Target, a CARD domain-containing protein from Testudinoidea: FRHSLTILLNPAGSGGKGQQPEPSDSATGKEEEHFVDRYRVQLIERTTPVEPILDLLHGTVLDNEQYQTIRSGSTSQEKMRKLYQLMPSWNKKCKDQFYEALKAKNRFLIEDLEGN

Starting antibody Fv: VH: DVQLQESGPSLVKPSQTLSLTCSVTGDPSKSDDWSWIRKFPGNRLEYMGFVFGKYLTFYNPSLKSRISITRDTSKNQYYLDLNSVTTEDTATYYCANIDLDYWGQGTLVTVSA VL: DIVLTQSPATLSVTPGNSVSLSCRASQSVSQYLHWYQQKSHESPRLLIKYASQRVSGIPSRFSGSGSGTDFTLSINSVETEDFGMYFCQQDWGLVDTFGGGTKLEIK

A model of the two together, with the target as the first chain:
């Protein structure tokens, strides 16, 4: 097991936003909330270290400008808040990649949140 | 419960590609998060990289231009390709889960002319 | 990369005596430090995870302590099956790294 939370982010640059997910308020029926949206508060509070997660997403989910901006946060929580400011522009694929690196770097916390 | 087994050639010539297979059995959780590690003569261990889920692949930057890790989920197999090998790539190669608590038995690969 | 330095390189001990093995990290890894045993012709075996948590099935004579940069594996009353190599490993950073190992051998 790994104790700490780990996290992924979205590539920007060329068009990481080309597949904008549907806004939750605009869905015509039930829209399944993504894990990373559901647990936003706990992921912001409990994820540490954040930098390995940013590194895993650099060049895929995050462009270099987004990566450097998020890394500039002085605490894990600040980095996570900056990351979540990008979340509204992410499609499901970006959120899935975020989830995968969270689980790759912090399986224990992710399993705890999933109800284990 | 989970068993991992490495297979592939034991001898590879310099400049060729080293290709290994990891076969996974006994994993009821259907994990898709596996890694490769190697142990050099002299007992130095090096983490090489992993695959995880649908999208995530990580390679140690020391190997980034030479390494590829891929999978065939229908066969529960994971593959290591290491290009352009030299004698310095002589090592015992292990596959393991990402948390490194289940390891295969290891396979020695010698790179020599 | 985070460098893990293990000392001593070789530790000779008479069975029944106790030993301590050291692992020092080049920067803090918090508690993300794990200990492995590897005997001749075997794969590594996880003993201690997260600095101090003994893995199920590992004898109670093994214990771990430390956080940050300095970590210790202790073996109380060493038994003959304990001889072999011991490695520390960290997964705090992006790239997992291992220490150079301590060989535990019979005195």
């Amino acid at each position: 097991f790994r104790h700490s939370l780990t996290i992924l982010l979205n590539p920007a640059g060329s068009g990481g936003k080309g597949q904008q997910p549907e806004p939750s308020d605009s869905a015509t029926g039930k829209e399944e909330e993504h894990f990373v949206d559901r647990y936003r508060v706990q992921l912001i509070e409990r994820t540490t270290p954040v930098e390995p997660i940013l590194d895993l997403l650099h060049g895929t989910v995050l462009d270099n400008e987004q990566y450097q901006t998020i890394r500039s946060g002085s605490t894990s929580q600040e980095k996570m808040r900056k990351l979540y400011q990008l979340m509204p522009s992410w499609n499901k694929k970006c959120k899935d990649q975020f989830y995968e690196a969270l689980k790759a770097k912090n399986r224990f916390l992710i399993e705890d949140l999933e109800g284990n | 419960d989970v068993q991992l087994q490495e297979s592939g050639p034991s001898l590879v010539k310099p400049s060729q590609t080293l290709s290994l297979t990891c076969s996974v059995t006994g994993d009821p959780s259907k994990s898709d998060d596996w890694s490769w590690i190697r142990k050099f003569p002299g007992n130095r261990l090096e983490y090489m990289g992993f695959v995880f889920g649908k999208y995530l692949t990580f390679y140690n930057p020391s190997l980034k231009s030479r390494i590829s890790i891929t999978r065939d989920t229908s066969k529960n197999q994971y593959y290591l390709d290491l290009n352009s090998v030299t004698t310095e790539d002589t090592a015992t190669y292990y596959c393991a889960n990402i948390d490194l608590d289940y390891w295969g038995q290891g396979t020695l690969v010698t790179v020599s002319a | 990369d985070i460098v893990l330095t293990q000392s001593p390189a070789t530790l000779s001990v008479t069975p029944g005596n106790s030993v301590s093995l050291s692992c020092r990290a080049s920067q803090s890894v918090s508690q993300y430090l794990h200990w492995y045993q590897q005997k001749s012709h075997e794969s590594p075996r996880l003993l201690i995870k997260y600095a101090s948590q003994r893995v199920s099935g590992i004898p109670s004579r093994f214990s771990g302590s430390g956080s940050g940069t300095d970590f210790t594996l202790s073996i109380n009353s060493v038994e003959t099956e304990d001889f072999g190599m011991y490695f520390c490993q960290q997964d705090w950073g992006l790239v997992d790294t291992f220490g150079g190992g301590t060989k535990l051998e019979i005195k």

The site lay mainly on two largely helical stretches of the target, Pro49 to Leu56 and Lys93 to Phe108. In the starting design, CDR-H2 covered target Leu56, Glu100 and Ala104, heavy-chain Asp33 and Asp99 paired with target Arg107, and CDR-L3 reached target Pro49, Pro52 and Lys105. Residues are numbered sequentially along each chain, not by an antibody scheme. All structures and binding outcomes here were computed, not measured.

## Trial 1

Relative to the starting design, light-chain Y32R with W92Y seemed to strongly favor predicted complex formation, and both were kept. Tyr32 had only grazed target Thr48, whereas Arg32 hydrogen-bonded to the backbone of target Lys105. Tyr92 lay against target Pro49, as tryptophan had. The new bond may have helped, but the pose shifted and neither mutation was tested alone.

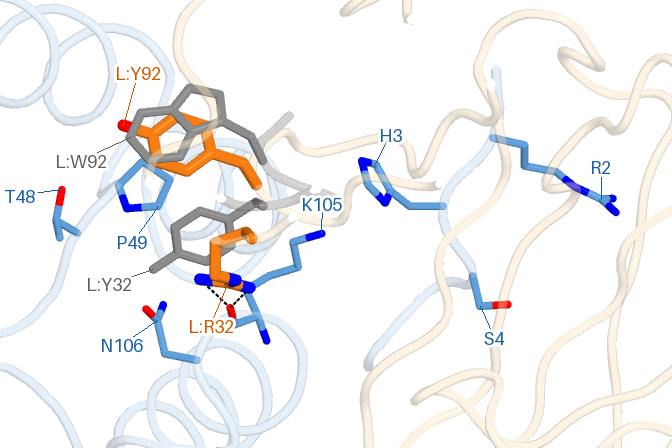
Light-chain Y32R and W92Y, old side chains gray and new ones orange, with target Thr48, Pro49 and Lys105 in blue. Only one of the repeated predictions is pictured each time, with dashes for its possible hydrogen bonds; the text follows the consensus of the predictions, so the two can differ.

## Trial 2

Introducing light-chain Y50L and Y92R was predicted to lower binding sharply. In a shifted pose, Leu50 packed against target Phe108, which tyrosine had only brushed, and Arg92 still met target Pro49. A charged side chain may be a poor partner for that nonpolar ring, though the contacts showed no clear cause.

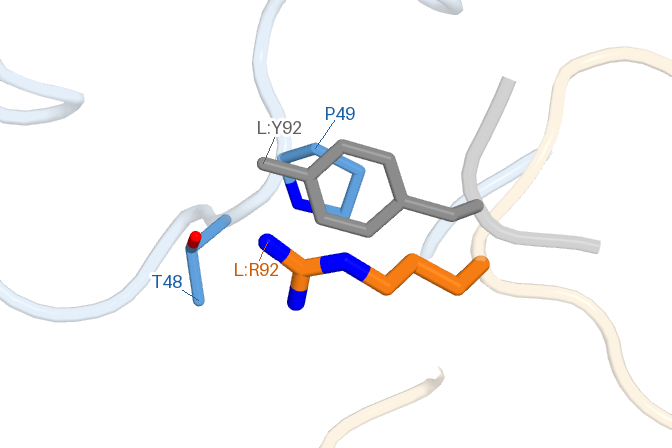
Light-chain Y92R beside target Thr48 and Pro49.

## Trial 3

After heavy-chain F52L and L56V, the binder showed parity in predicted affinity with the running best, which was retained. Leu52 covered target Glu100, Lys103 and Ala104 as phenylalanine had. Val56 traded target Ala101 for Gln97 but kept its backbone bond to Glu100. Smaller hydrophobic residues apparently did much the same work.

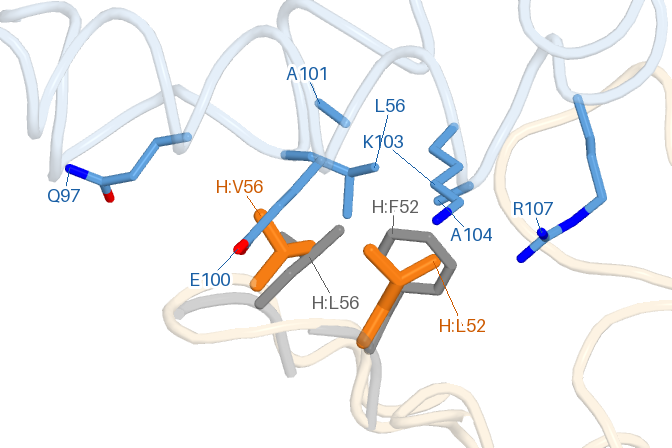
Heavy-chain F52L and L56V with target Leu56, Glu100, Lys103 and Ala104.

## Trial 4

The heavy-chain Y55D and I98R variant looked like a far worse predicted binder than the running best and could not be placed reliably. Tyr55 had lain across target Lys93, Asp96, Gln97 and Glu100, and Ile98 against target Ala104. Aspartate might be repelled by that acidic stretch, and arginine might crowd the alanine.

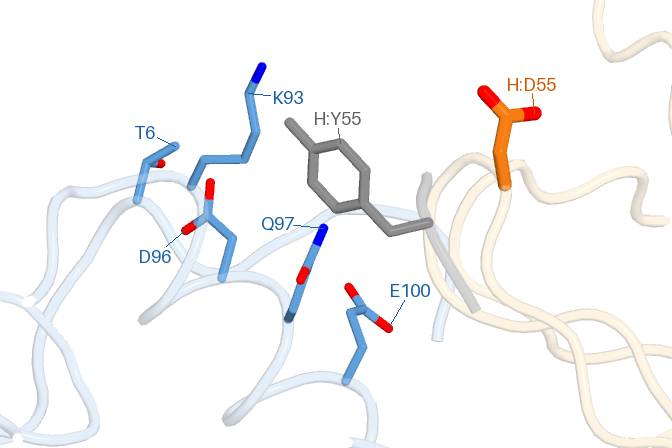
Heavy-chain Y55D near target Lys93, Asp96, Gln97 and Glu100.

## Trial 5

Relative to the running best, heavy-chain F52Y with light-chain Y50N seemed to strongly disfavor the modelled complex. The pose moved, and Tyr52 kept target Glu100 and Lys103 but lost Ala104, while Asn50 settled against target Phe108. Either the added hydroxyl or the lost light-chain ring could have been responsible.

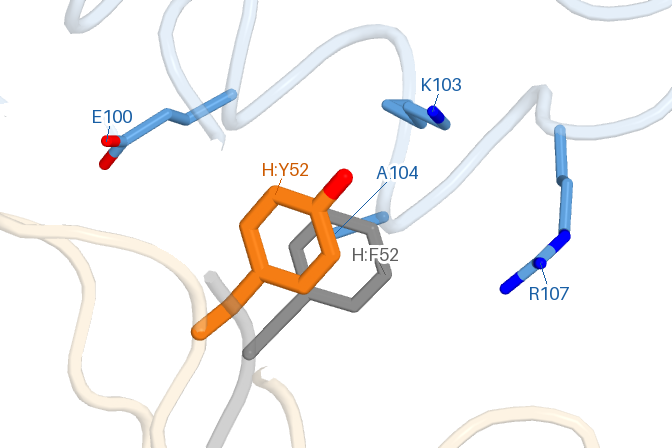
Heavy-chain F52Y with target Glu100, Lys103 and Ala104.

## Trial 6

Introducing heavy-chain T57D and light-chain R32S lowered predicted binding. Asp57 skimmed target Leu56, where threonine had made no lasting contact. Ser32 lost arginine's bond to the backbone of target Lys105, and in the shifted pose light-chain Leu94 also lost its backbone bond to that residue. Serine was probably too short to reach.

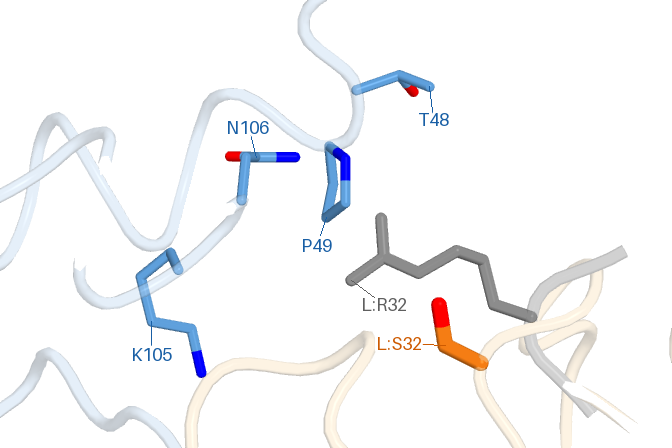
Light-chain R32S near target Lys105 and Asn106.

## Trial 7

After heavy-chain T57M and light-chain Y50H, Y92W and L94Q, the binder showed a large loss in predicted affinity relative to the running best. No dependable pose emerged. Leu94 had rested on target Pro52, Asp55 and Leu56, a largely nonpolar patch that may suit glutamine poorly, but any of the four mutations could have contributed.

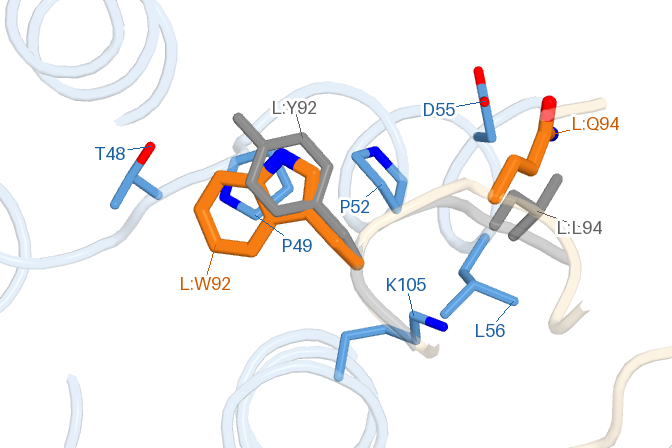
Light-chain L94Q and Y92W, laid onto the earlier pose, with target Pro49, Pro52, Asp55 and Leu56.

## Trial 8

The variant with heavy-chain K54R and D99Q and light-chain R32F and Y92I looked like a worse predicted binder than the running best. Gln99 still touched target Arg107 but could not form the salt bridge, and Phe32 gave up the bond to target Lys105. Arg54 and Ile92 preserved their predecessors' contacts, while light-chain Leu94 left target Pro52. The lost polar links were plausible causes.

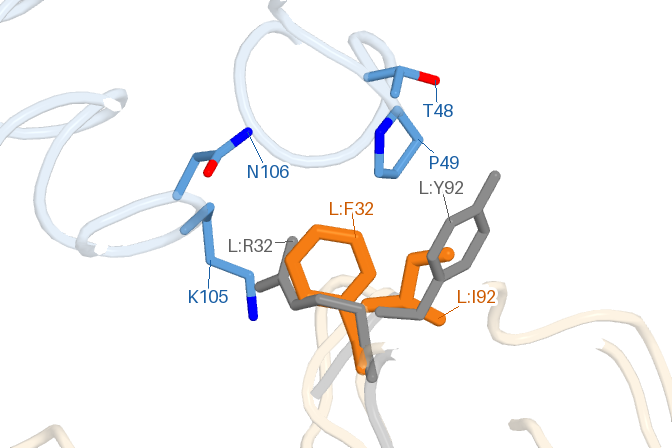
Light-chain R32F and Y92I with target Thr48, Pro49, Lys105 and Asn106.

## Trial 9

Relative to the running best, heavy-chain D33G seemed to favor predicted complex formation, and it was carried forward. Glycine gave up the salt bridge to target Arg107, but neighbouring heavy-chain Asp32 gained one to target Lys103. Since heavy-chain Asp99 already paired with that arginine, Asp33 may have been dispensable, and glycine may have freed the loop to reach the lysine.

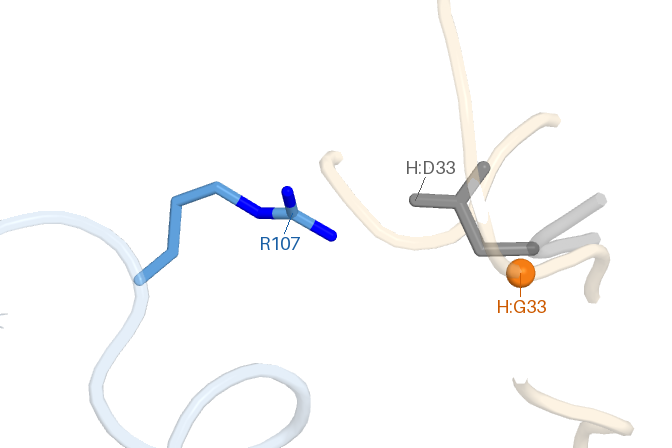
Heavy-chain D33G beside target Arg107.

## Trial 10

Introducing light-chain Y92G was predicted to lower binding greatly. Tyrosine had packed against target Pro49, whereas glycine hardly reached Pro49 or Pro52. As a lone mutation, this was good evidence that the position needed a side chain to cover the proline ring, though added loop flexibility may also have mattered.

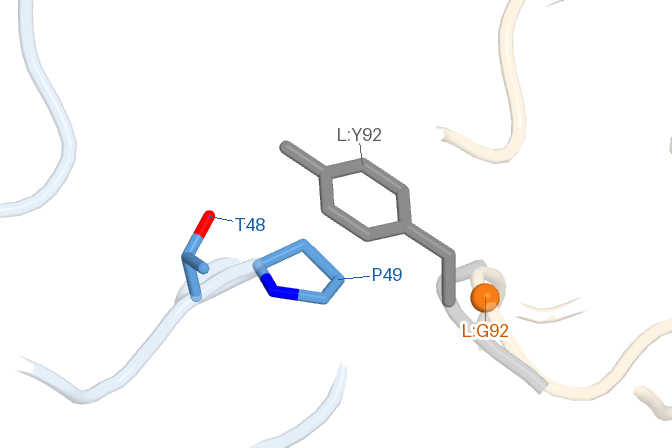
Light-chain Y92G beside target Thr48 and Pro49.

## Trial 11

After heavy-chain I98V and light-chain S30G, predicted affinity was about level with the running best, and neither was kept. The shorter Val98 only grazed target Ala104, suggesting that isoleucine's packing there had contributed little. Light-chain position 30 made no persistent contact before or after.

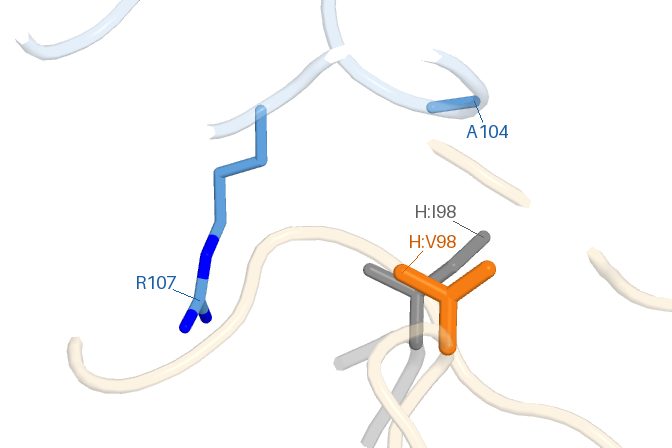
Heavy-chain I98V with target Ala104 and Arg107.

## Trial 12

The heavy-chain L56F and light-chain Y92L variant looked like neither a better nor a worse predicted binder, so the running best stood. Leu92 still covered target Pro49. Phe56 added target Gln97 but lost its backbone bond to Glu100. As the pose shifted, heavy-chain Phe50 and Phe58 left target Leu56, while heavy-chain Tyr59 reached target Thr6. Gains and losses may have cancelled.

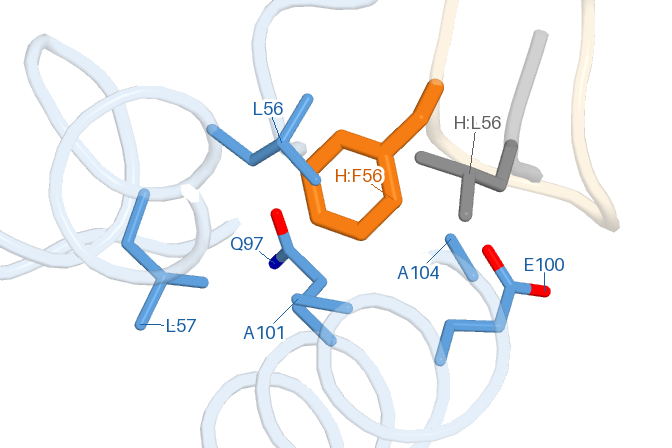
Heavy-chain L56F with target Leu56, Gln97, Glu100 and Ala101.

## Trial 13

Relative to the running best, heavy-chain D32E seemed to leave predicted complex formation unaffected and was not adopted. Glu32 kept the salt bridge to target Lys103 and added packing there, while light-chain Arg32 lost a hydrogen bond to target Asn106. Either acid appeared able to serve the lysine.

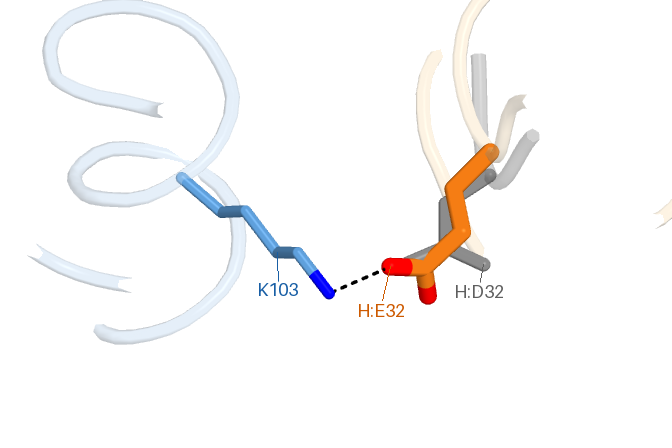
Heavy-chain D32E beside target Lys103.

## Trial 14

Introducing heavy-chain Y55F and light-chain L94V lowered predicted binding. In a shifted pose, Phe55 merely brushed target Leu8 and Glu100, losing tyrosine's broad contact with the helix. Val94 retained leucine's packing but not its backbone bond to target Lys105, which gained one from light-chain Asp91. The tyrosine hydroxyl may have helped seat the ring, though its effect was not isolated.

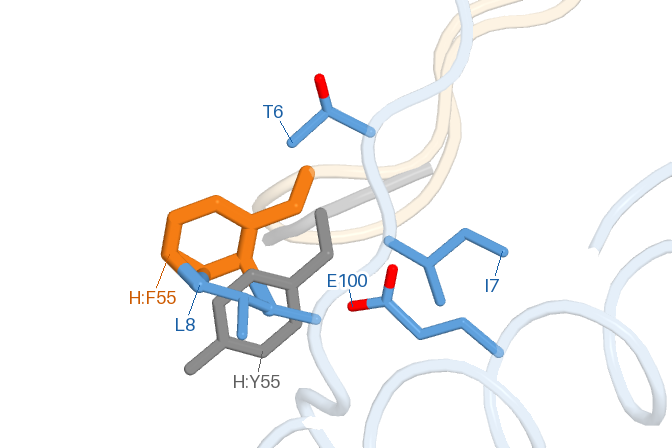
Heavy-chain Y55F, with the old binder laid onto the new pose, near target Leu8 and Glu100.

## Trial 15

After heavy-chain P28A, L56V and I98H and light-chain V95P, the binder showed a gain in predicted affinity and became the running best. His98 packed against target Ala104 like isoleucine and also hydrogen-bonded to its backbone. Val56 kept leucine's contacts. Light-chain Asp91 took over the backbone bond to target Lys105 from Leu94, which now leaned on that lysine instead of target Asp55.

The histidine bond was a plausible contributor. Ala28 and Pro95 stayed clear of the target but could have reshaped their loops, so no single mutation could be credited.

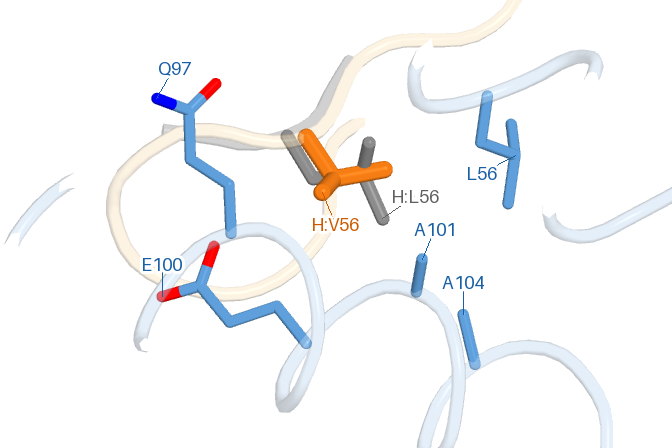
Heavy-chain L56V with target Leu56, Glu100 and Ala101.

## Trial 16

The heavy-chain K54Y and V56N variant looked like a much worse predicted binder than the running best. Tyr54 kept the backbone bond to target Glu100. Asn56 replaced valine's packing with hydrogen bonds to target Gln97 and Glu100. The pose moved, and heavy-chain Phe50 and Phe58 lost target Ala104 and Leu56, respectively. New polar bonds apparently did not make up for the lost hydrophobic cover.

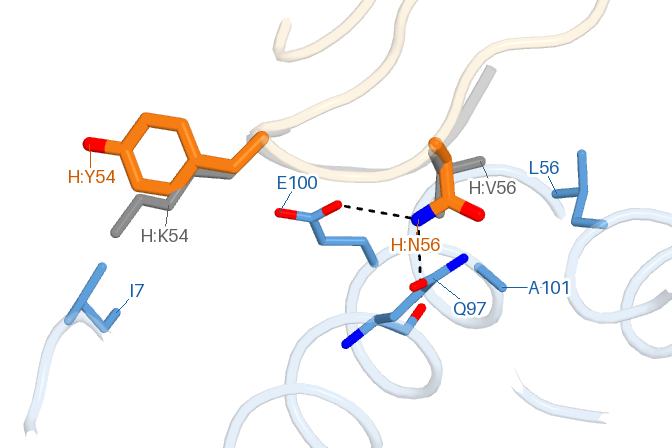
Heavy-chain K54Y and V56N with target Leu56, Gln97 and Glu100.

## Trial 17

Relative to the running best, heavy-chain F50W, G53K and D99E with light-chain Y50L seemed to strongly disfavor the modelled complex. Trp50 and Glu99 preserved the earlier contacts. Where glycine had only skimmed target Glu100, Lys53 pressed against target Tyr99 and Glu100 and brought a positive charge close to target Lys103. Light-chain Leu50 lost target Phe108. Repulsion and lost packing may both have counted.

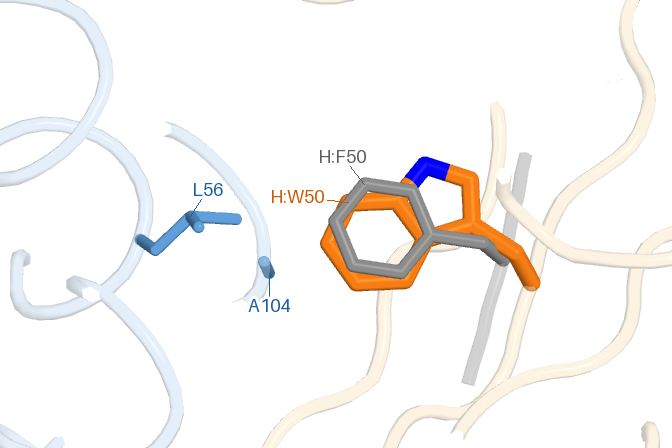
Heavy-chain F50W with target Leu56 and Ala104.

## Trial 18

Introducing heavy-chain G53L and light-chain R32W, G93L and L94V was predicted to lower binding steeply, and the binder's placement was uncertain. Light-chain Arg32 and Gly93 had both hydrogen-bonded to target Lys105, with Leu94 packed alongside. Removing the arginine and replacing two glycines near the target with bulky residues may have spoiled the fit.

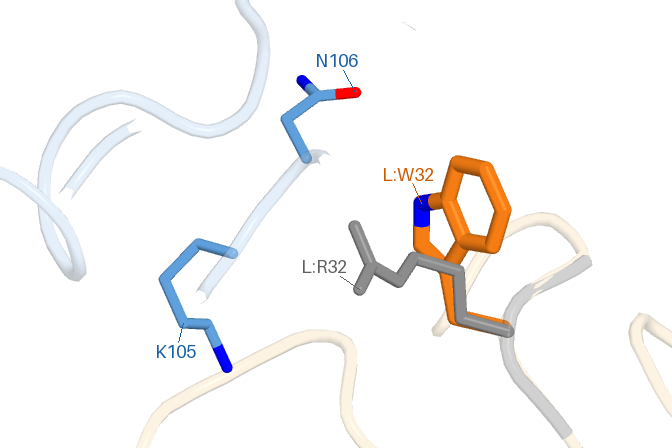
Light-chain R32W, laid onto the earlier pose, near target Lys105 and Asn106.

## Overall best design

The best design came from trial 15: VH: DVQLQESGPSLVKPSQTLSLTCSVTGDASKSDGWSWIRKFPGNRLEYMGFVFGKYVTFYNPSLKSRISITRDTSKNQYYLDLNSVTTEDTATYYCANHDLDYWGQGTLVTVSA VL: DIVLTQSPATLSVTPGNSVSLSCRASQSVSQRLHWYQQKSHESPRLLIKYASQRVSGIPSRFSGSGSGTDFTLSINSVETEDFGMYFCQQDYGLPDTFGGGTKLEIK

It carried heavy-chain P28A, D33G, L56V and I98H and light-chain Y32R, W92Y and V95P. It was predicted to bind far better than the starting design, and its interface was modelled with confidence.

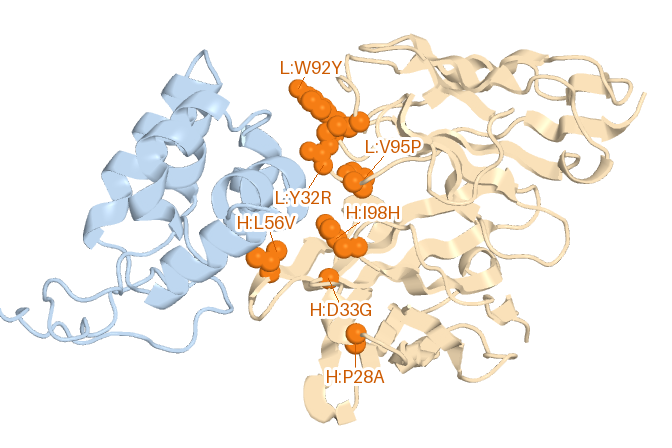
The whole final complex, target pale blue and binder pale orange, with side chains that differ from the start as orange spheres.

## What the predictions favored

The predictions favored a hydrophobic CDR-H2 face over target Leu56 and the helix from Lys93 to Ala104. It comprised heavy-chain Phe50, Phe52, Tyr55, Phe58 and a nonpolar residue at 56, where leucine, valine and phenylalanine all appeared acceptable. The loop's backbone held target Glu100. Acids at heavy-chain 32 and 99 met target Lys103 and Arg107, glycine was preferred to aspartate at 33, and heavy-chain His98 bonded to the backbone of target Ala104.

On the light chain, the favored design had Arg32 and the CDR-L3 backbone bonding to target Lys105, Leu94 against target Pro52 and Leu56, and Tyr50 on target Phe108. Position 92 appeared to need a sizeable uncharged side chain, such as tyrosine or leucine, over target Pro49.

The clearest thing to avoid was glycine at light-chain 92. On the weaker evidence of combined mutations, the predictions also disfavored replacing light-chain Arg32, light-chain Tyr50 or heavy-chain Tyr55, putting polar residues at heavy-chain 56 or light-chain 94, and adding bulk at heavy-chain Gly53 or light-chain Gly93.